# Fitting a nanobody to a DUF3127 protein

Our target is a DUF3127 domain-containing protein from Prevotella, or possibly one domain of it. The site we are looking at lies largely on beta strands, with a patch of hydrophobic side chains and an acidic N-terminal stretch.

Here is the target: MEDLENVVFKVKALQPVVKGISQRDGQAWQRRDVVLEAEENVVYPDALVATLHGSMIEKFTLQEGDRLKVSLHYGVRQWQDRWFNDIRIIKFERV

And here is our binder, the starting nanobody: DVQLQASGGGSVQAGGSLRLSCVASQNIEDFNTIGWYRQVPGSQRERVALIFLNLRLYAGSVEGRFTISRDNAKNSIYLQMNNLKPEDSAVYYCRAKSGGDYWGQGTQVTVSS

In silico complex, binder last:
């Protein structure tokens, strides 16, 4: 379910790729947090953190300043009895 | 089932202002995404303004002229449209999403030269 469809953001920052092995099924996983900044003509545009998962990380090399057309899903995840927002990039393309 | 009722459209001269309202039949805090789209006959609906969580997103053609807002106590979404241009003429639809995808019936905005 896409909560936000085909909206252009600027890549403000890229966090490192984080990799691991799922304890549930032994499958390798990877994720990368991307800070997406709204395209606004203001000093401090609004921003959010969204995550690329799995093979989406290798689709193409991202750089700060890239303009991306993204679709996002809002979810939550639990880790060690704490809940976190989990905004996922479910599709994207360079603009 | 969610019902959205849009209102506030009308005719205005270029440079004028209108304020659209959309009243939801349930608490708008239940939706992850709320906002406004518009459609000119023969074209696809296009995004005008959205609130995604607390982030406000605007189409480039309306940036600086339109302001989206909400009033949770009144279950209402608003679009303040300033400095209107003839190309803003369209049927404006409110939309709300959270698992489901709901549309208002639309309100006509006509901007004359």
């Amino acid at each position: 379910m896409e909560d936000l469809e085909n909206v252009v953001f600027k890549v403000k920052a890229l966090q490192p790729v984080v990799k691991g092995i799922s304890q549930r099924d032994g499958q390798a996983w990877q994720r990368r947090d991307v800070v997406l900044e709204a395209e606004e003509n203001v000093v401090y545009p609004d921003a959010l953190v969204a995550t690329l998962h799995g093979s989406m990380i290798e689709k193409f090399t991202l750089q700060e300043g890239d303009r991306l057309k993204v679709s996002l899903h809002y979810g939550v995840r639990q880790w060690q009895d704490r809940w976190f927002n989990d905004i996922r990039i479910i599709k994207f393309e360079r603009v | 089932d969610v019902q959205l009722q849009a209102s506030g459209g009308g005719s205005v001269q270029a440079g004028g202002s209108l304020r659209l309202s959309c009243v939801a039949s349930q608490n708008i805090e239940d939706f992850n995404t709320i906002g406004w789209y518009r459609q000119v006959p023969g074209s696809q609906r296009e995004r005008v303004a959205l609130i995604f969580l607390n982030l406000r997103l605007y189409a480039g053609s309306v940036e600086g002229r339109f302001t989206i807002s909400r009033d949770n106590a009144k279950n209402s979404i608003y679009l303040q449209m300033n400095n209107l241009k003839p190309e803003d003429s369209a049927v404006y639809y409110c939309r709300a999403k959270s698992g489901g995808d709901y549309w208002g019936q639309g309100t006509q905005v006509t901007v004359s030269s």

Every structure and every change in binding you will meet is computed, not measured. Numbering runs sequentially along each chain, without an antibody scheme. Each mutant is made from the best design so far, the current lead, and compared with it.

## The hydrophobic patch and its edges

We begin with p.Leu50Phe and p.Phe52Leu in CDR2. Binder Leu50 only grazes target Leu4, while Phe52 nestles among the target's Leu4, Leu48, Leu72, Tyr74 and Ile87. Predicted affinity falls sharply, and no reliable binding geometry emerges. Leucine may underfill the patch, or a ring at 50 may crowd it.

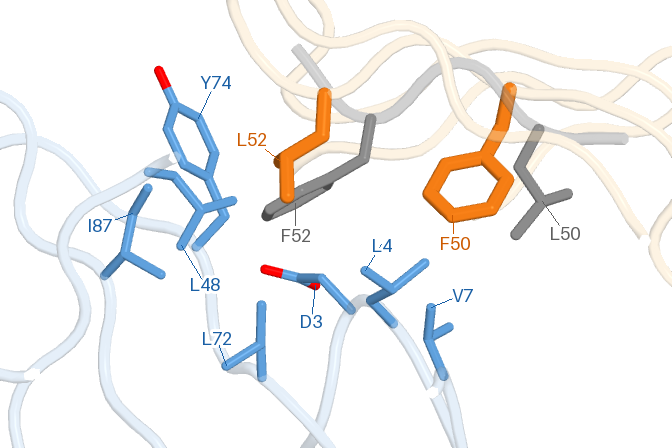
Edits p.Phe52Leu and p.Leu50Phe near target Leu4, Leu48 and Tyr74, with old side chains gray, new ones orange and target residues blue. In every panel, a dashed line is a polar contact in that particular model; the discussion ignores those that don't recur across predictions.

Now pair p.Leu50Ile with p.Arg95Pro, changing that light touch on target Leu4 and a CDR3 salt bridge to target Glu5. Predicted binding is reduced, and the binder's placement is uncertain. Either the new branching or proline's backbone constraint could distort the binding face.

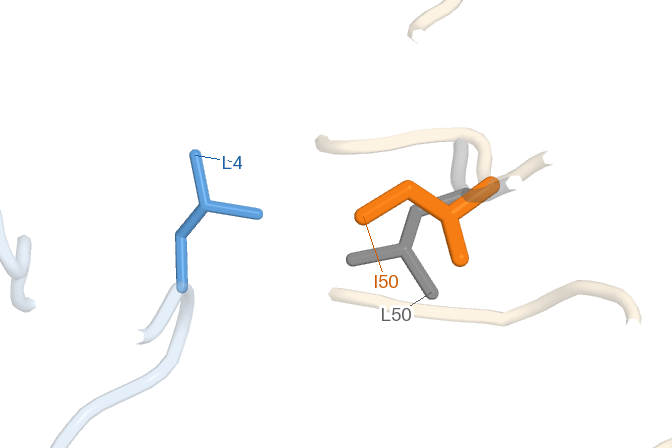
Edit p.Leu50Ile beside target Leu4.

Next, p.Leu53Thr replaces a CDR2 leucine resting on target Tyr74 and Ile87. Predicted binding is essentially unchanged, so we keep leucine. Threonine holds on to Tyr74 alone, and binder Leu57 leaves target Phe9. Apparently position 53 can manage with less hydrophobic surface.

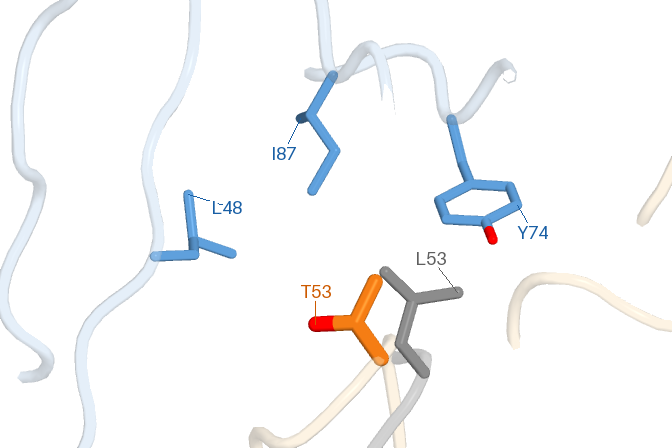
Edit p.Leu53Thr with target Leu48, Tyr74 and Ile87.

In CDR3, p.Gly99Pro stiffens a position that just brushes target Met1. Predicted affinity holds about level, and glycine stays. Proline makes no lasting contact, though binder Ser98 now meets and hydrogen-bonds to target Asp3, with no evident benefit.

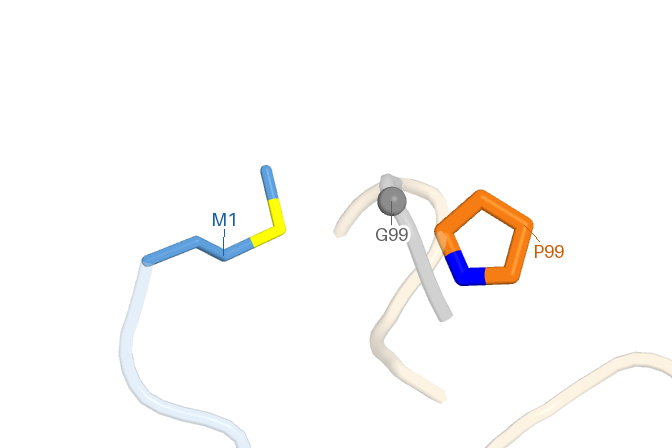
Edit p.Gly99Pro beside target Met1.

What about p.Thr33Ile in CDR1? This threonine hydrogen-bonds to the backbone of target Asp3. The mutant is expected to be a weaker binder. We get no dependable complex, but a larger, nonpolar side chain plausibly fits poorly so close to the target's backbone.

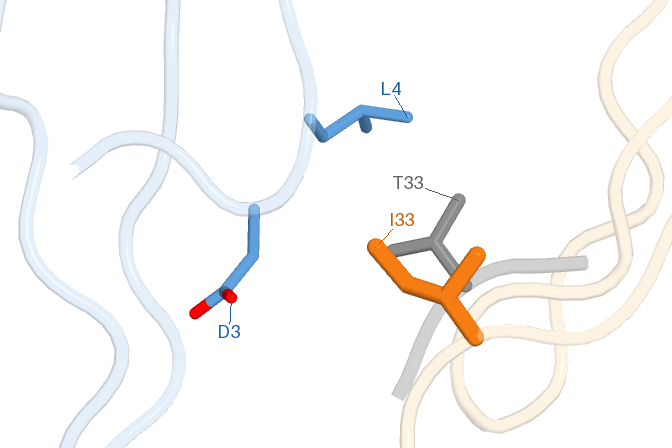
Edit p.Thr33Ile with target Asp3 and Leu4.

Next door, p.Asn32Trp replaces an asparagine that hydrogen-bonds to target Asp3 and lies against Tyr74. Predicted affinity decreases. Without a settled structure we can only suspect that the indole is too bulky here.

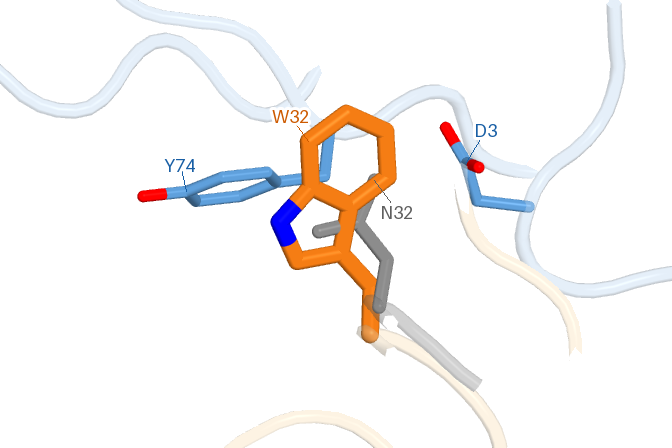
Edit p.Asn32Trp with target Asp3 and Tyr74.

## CDR2 and the surrounding loops

Take p.Asn54His together with p.Leu57Ile. Binder Asn54 has no regular partner, and Leu57 touches target Leu4, Val7 and Phe9. Predicted binding is improved, and this mutant becomes the current lead.

His54 reaches target Asp46 and hydrogen-bonds to the backbone of Ala47, while Ile57 keeps Leu4 and Val7. Framework Arg47 of the binder trades its contact with target Val7 for hydrogen bonds to the Glu5 and Asn6 backbone. The added polar contacts may explain the gain, but we cannot credit either edit alone.

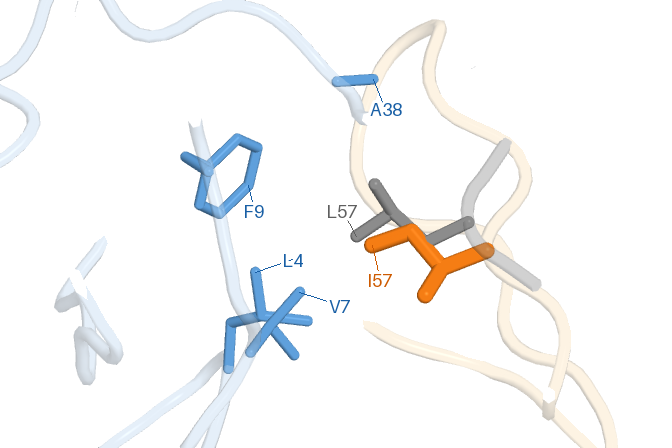
Edit p.Leu57Ile with target Leu4, Val7 and Phe9.

Now consider p.Asn32Ile and p.Phe52Tyr. The asparagine engages target Asp3 and Tyr74, and the phenylalanine sits against Leu4, Leu48, Leu72 and Tyr74. The pair is predicted to impair binding severely, leaving no trustworthy arrangement. Burying a hydroxyl among hydrophobic residues could be costly, although isoleucine may contribute too.

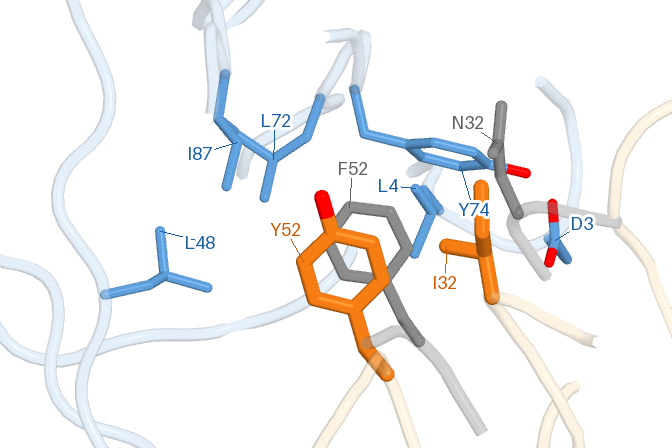
Edits p.Phe52Tyr and p.Asn32Ile with target Asp3, Leu4, Leu48 and Tyr74.

With p.His54Val and p.Leu55Tyr, we change the histidine at target Asp46 and Ala47, and a leucine touching target Phe9, Asp46 and Leu48. Predicted affinity falls steeply. The new contacts are unresolved; tyrosine may be too large, and valine's side chain cannot hydrogen-bond as histidine's can.

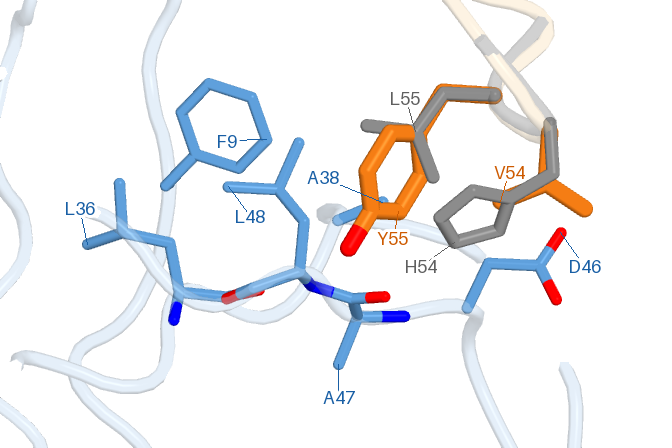
Edits p.Leu55Tyr and p.His54Val, overlaid on the earlier design's pose, with target Phe9, Asp46, Ala47 and Leu48.

The single edit p.Leu55Val shortens that same leucine, against target Phe9, Asp46 and Leu48. Predicted affinity rises, and valine joins the current lead.

Val55 gives up Phe9, and binder His54 lets go of Asp46. In exchange, binder Arg56 gains a backbone hydrogen bond to Asp46, Phe52 regains target Ile87, and Arg47 regains target Val7. A smaller side chain seems to let its neighbours settle in.

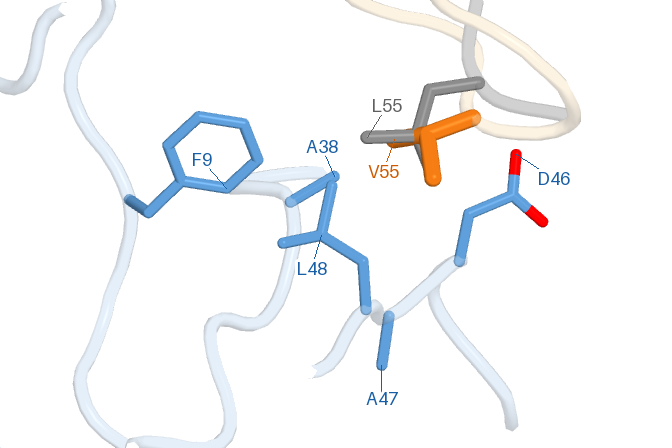
Edit p.Leu55Val with target Phe9, Asp46 and Leu48.

## The acidic N-terminus and target Asp46

In CDR3, p.Lys97Asn replaces a lysine that hydrogen-bonds to the backbone of target Glu2 and forms a salt bridge with Glu5. We expect a much weaker binder, with no well-defined complex. A short, neutral amide probably lacks the reach and charge that suit this acidic stretch.

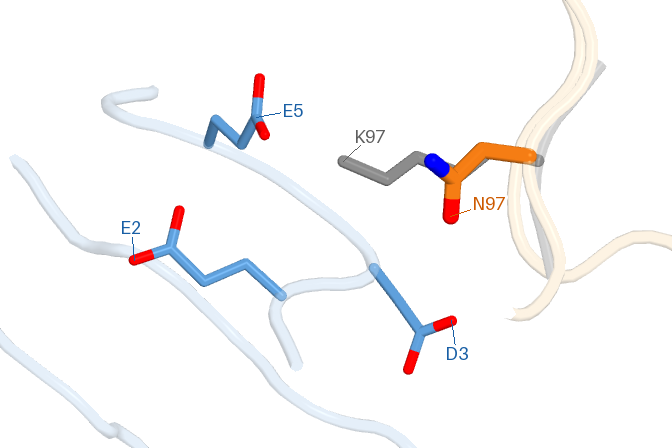
Edit p.Lys97Asn, overlaid on the earlier design's pose, with target Glu2, Asp3 and Glu5.

Next come p.Leu50Met and p.Arg56Ser. Binder Leu50 skims target Leu4, while Arg56 holds target Asp46 by a salt bridge and its backbone hydrogen bond. Predicted binding is greatly reduced, and the binder cannot be placed reliably. Losing the charge pair is one plausible cause, and methionine's different shape is another.

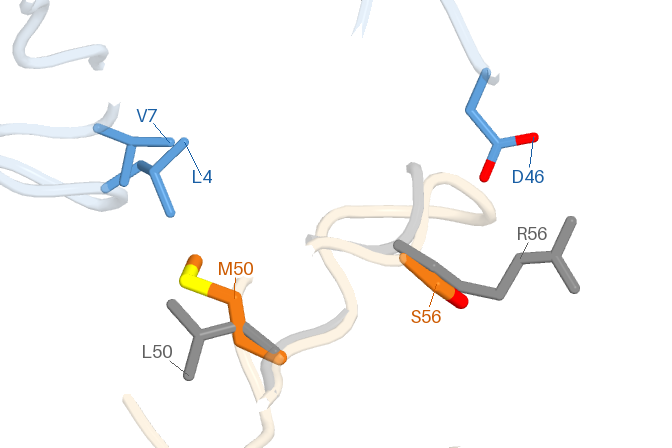
Edits p.Arg56Ser and p.Leu50Met, overlaid on the earlier design's pose, with target Leu4, Val7 and Asp46.

Try p.Thr33Lys with p.Ser98Phe. The threonine bonds to the backbone of target Asp3, and the CDR3 serine hardly meets Met1 and Asp3. There is a large decrease in predicted affinity.

Lys33 keeps the hydrogen bond, and Phe98 finds no stable partner. However, binder Asn32 loses its hold on Asp3, and Arg47 slips off target Val7. Extra bulk at either position may push those neighbours away.

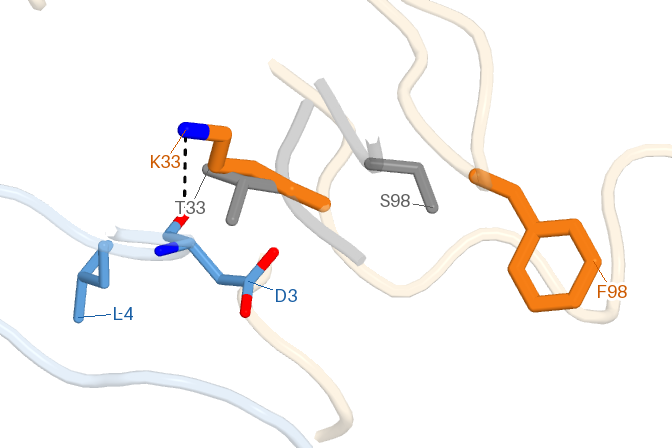
Edits p.Thr33Lys and p.Ser98Phe with target Asp3 and Leu4.

Back in CDR2, p.Val55Ile adds one carbon to the valine lying on target Asp46 and Leu48. This is predicted to impair binding. Isoleucine additionally touches target Ala47, and binder His54 returns to Asp46. But binder Arg56 loses its bonds to Asp46, and Phe52 loses target Ile87. More local packing apparently comes at the neighbours' expense.

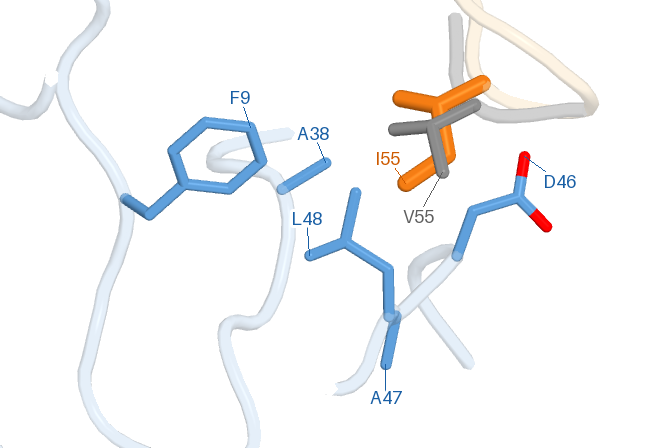
Edit p.Val55Ile with target Asp46, Ala47 and Leu48.

Now p.Arg56Pro alone changes the residue whose backbone and side chain both engage target Asp46. Predicted affinity falls a long way. No credible complex emerges, perhaps because proline offers neither a positive charge nor a backbone NH, and may also bend the loop.

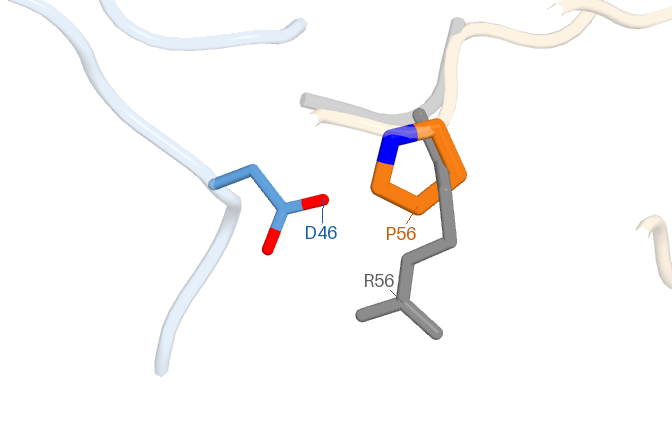
Edit p.Arg56Pro, overlaid on the earlier design's pose, with target Asp46.

## CDR1 and the target's first strand

We turn to p.Glu29Ser and p.Asn32Pro. Binder Glu29 has no persistent target contact, while Asn32 hydrogen-bonds to target Asp3 and rests against it and Tyr74. This mutant is expected to be a stronger binder, so both edits enter the current lead.

Ser29 remains unengaged, and Pro32 keeps the packing without the hydrogen bond. Binder Val55 picks up target Ala47, and Lys97 leans on Asp3 while losing its bond to target Glu2. Proline may steady the loop, or removing a negative charge may ease the approach to an acidic surface.

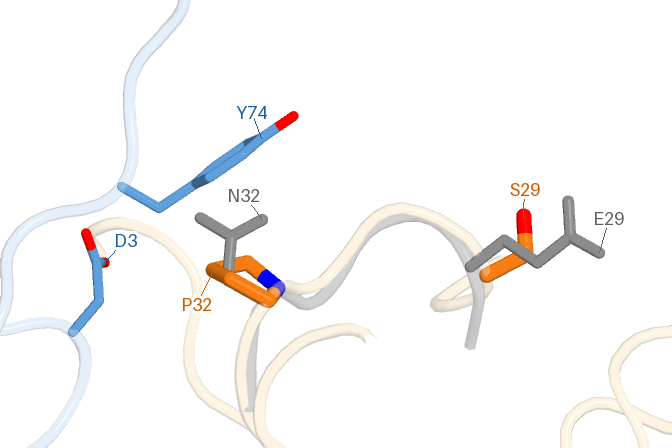
Edits p.Asn32Pro and p.Glu29Ser with target Asp3 and Tyr74.

With p.Arg56Leu and p.Ile57Leu, we alter the partner of target Asp46 and the residue covering target Leu4 and Val7. Predicted binding is heavily reduced, and the geometry is uncertain. Since the starting design accommodates Leu57, I suspect the missing arginine, though this pair cannot prove it.

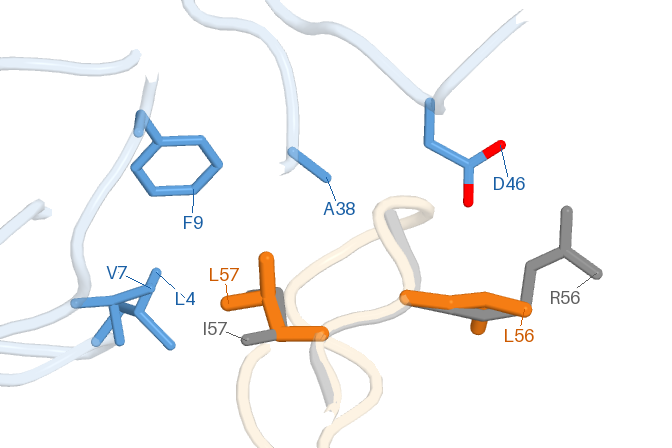
Edits p.Ile57Leu and p.Arg56Leu, overlaid on the earlier design's pose, with target Leu4, Val7 and Asp46.

Then p.Ile57Val and p.Arg95Leu trim the side chain on target Leu4 and Val7 and remove the arginine paired with Glu5. Predicted affinity stays about the same, and neither edit is kept. Val57 touches target Val7 and Phe9, Leu95 has no consistent contact, and the backbone of binder Gly99 bonds to target Asp3. That salt bridge seems dispensable, or at least replaceable.

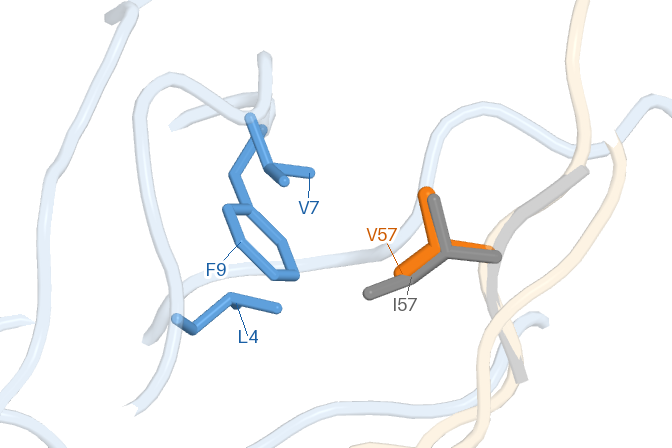
Edit p.Ile57Val with target Leu4, Val7 and Phe9.

The edits p.Leu50Tyr and p.Ile57Phe put rings where leucine grazes target Leu4 and isoleucine covers Leu4 and Val7. Predicted affinity decreases sharply. With no reliable structure to inspect, crowding against this strand is only a reasonable guess.

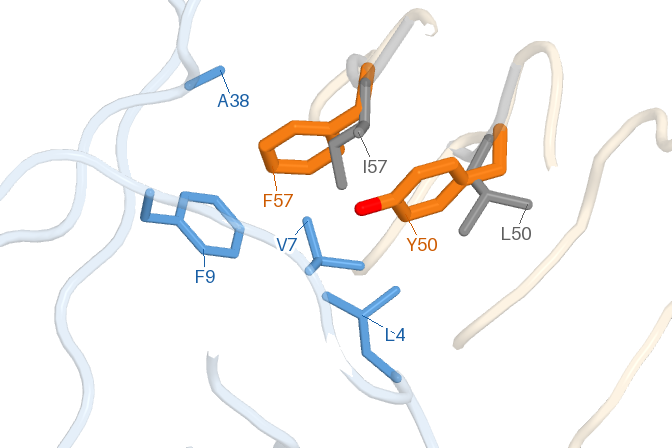
Edits p.Ile57Phe and p.Leu50Tyr, overlaid on the earlier design's pose, with target Leu4, Val7 and Phe9.

## The whole interface

The best design overall carries p.Glu29Ser, p.Asn32Pro, p.Asn54His, p.Leu55Val and p.Leu57Ile. Its predicted binding is greatly improved over the start, and its interface is modelled with confidence.

Its sequence is: DVQLQASGGGSVQAGGSLRLSCVASQNISDFPTIGWYRQVPGSQRERVALIFLHVRIYAGSVEGRFTISRDNAKNSIYLQMNNLKPEDSAVYYCRAKSGGDYWGQGTQVTVSS

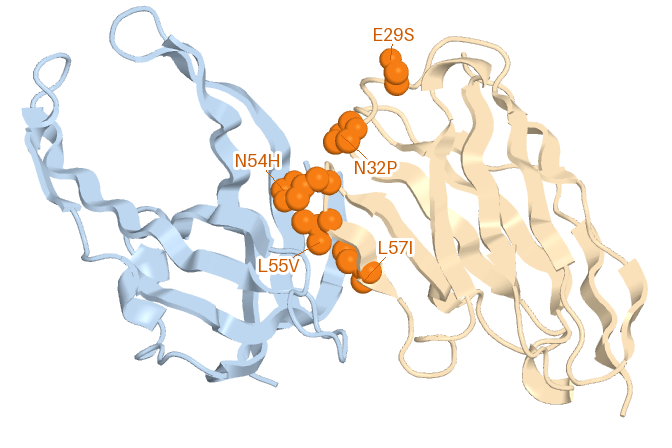
The final complex, with the target pale blue, the binder pale orange and side chains that differ from the start as orange spheres.

So what does this target want? The predictions favor a hydrophobic centre with polar anchors around it. In the binder's CDR2, that means phenylalanine at 52 on the hydrophobic patch, compact valine at 55, arginine at 56 for target Asp46, and a modest aliphatic residue at 57. Histidine at 54, reaching the target's backbone, is favored alongside Ile57.

Facing the acidic N-terminus, they favor the binder's small, polar Thr33 and long, positive Lys97, with Pro32 and Ser29 as a pair. Binder positions 53, 95 and 99 look more forgiving.

They argue against extra bulk at 32, 33 and 55, and against giving up Arg56 or Lys97. Leu50 and Phe52 also look best left alone, although that evidence comes only from paired edits. Above all, the predictions favor side chains that leave their neighbours room to reach the target.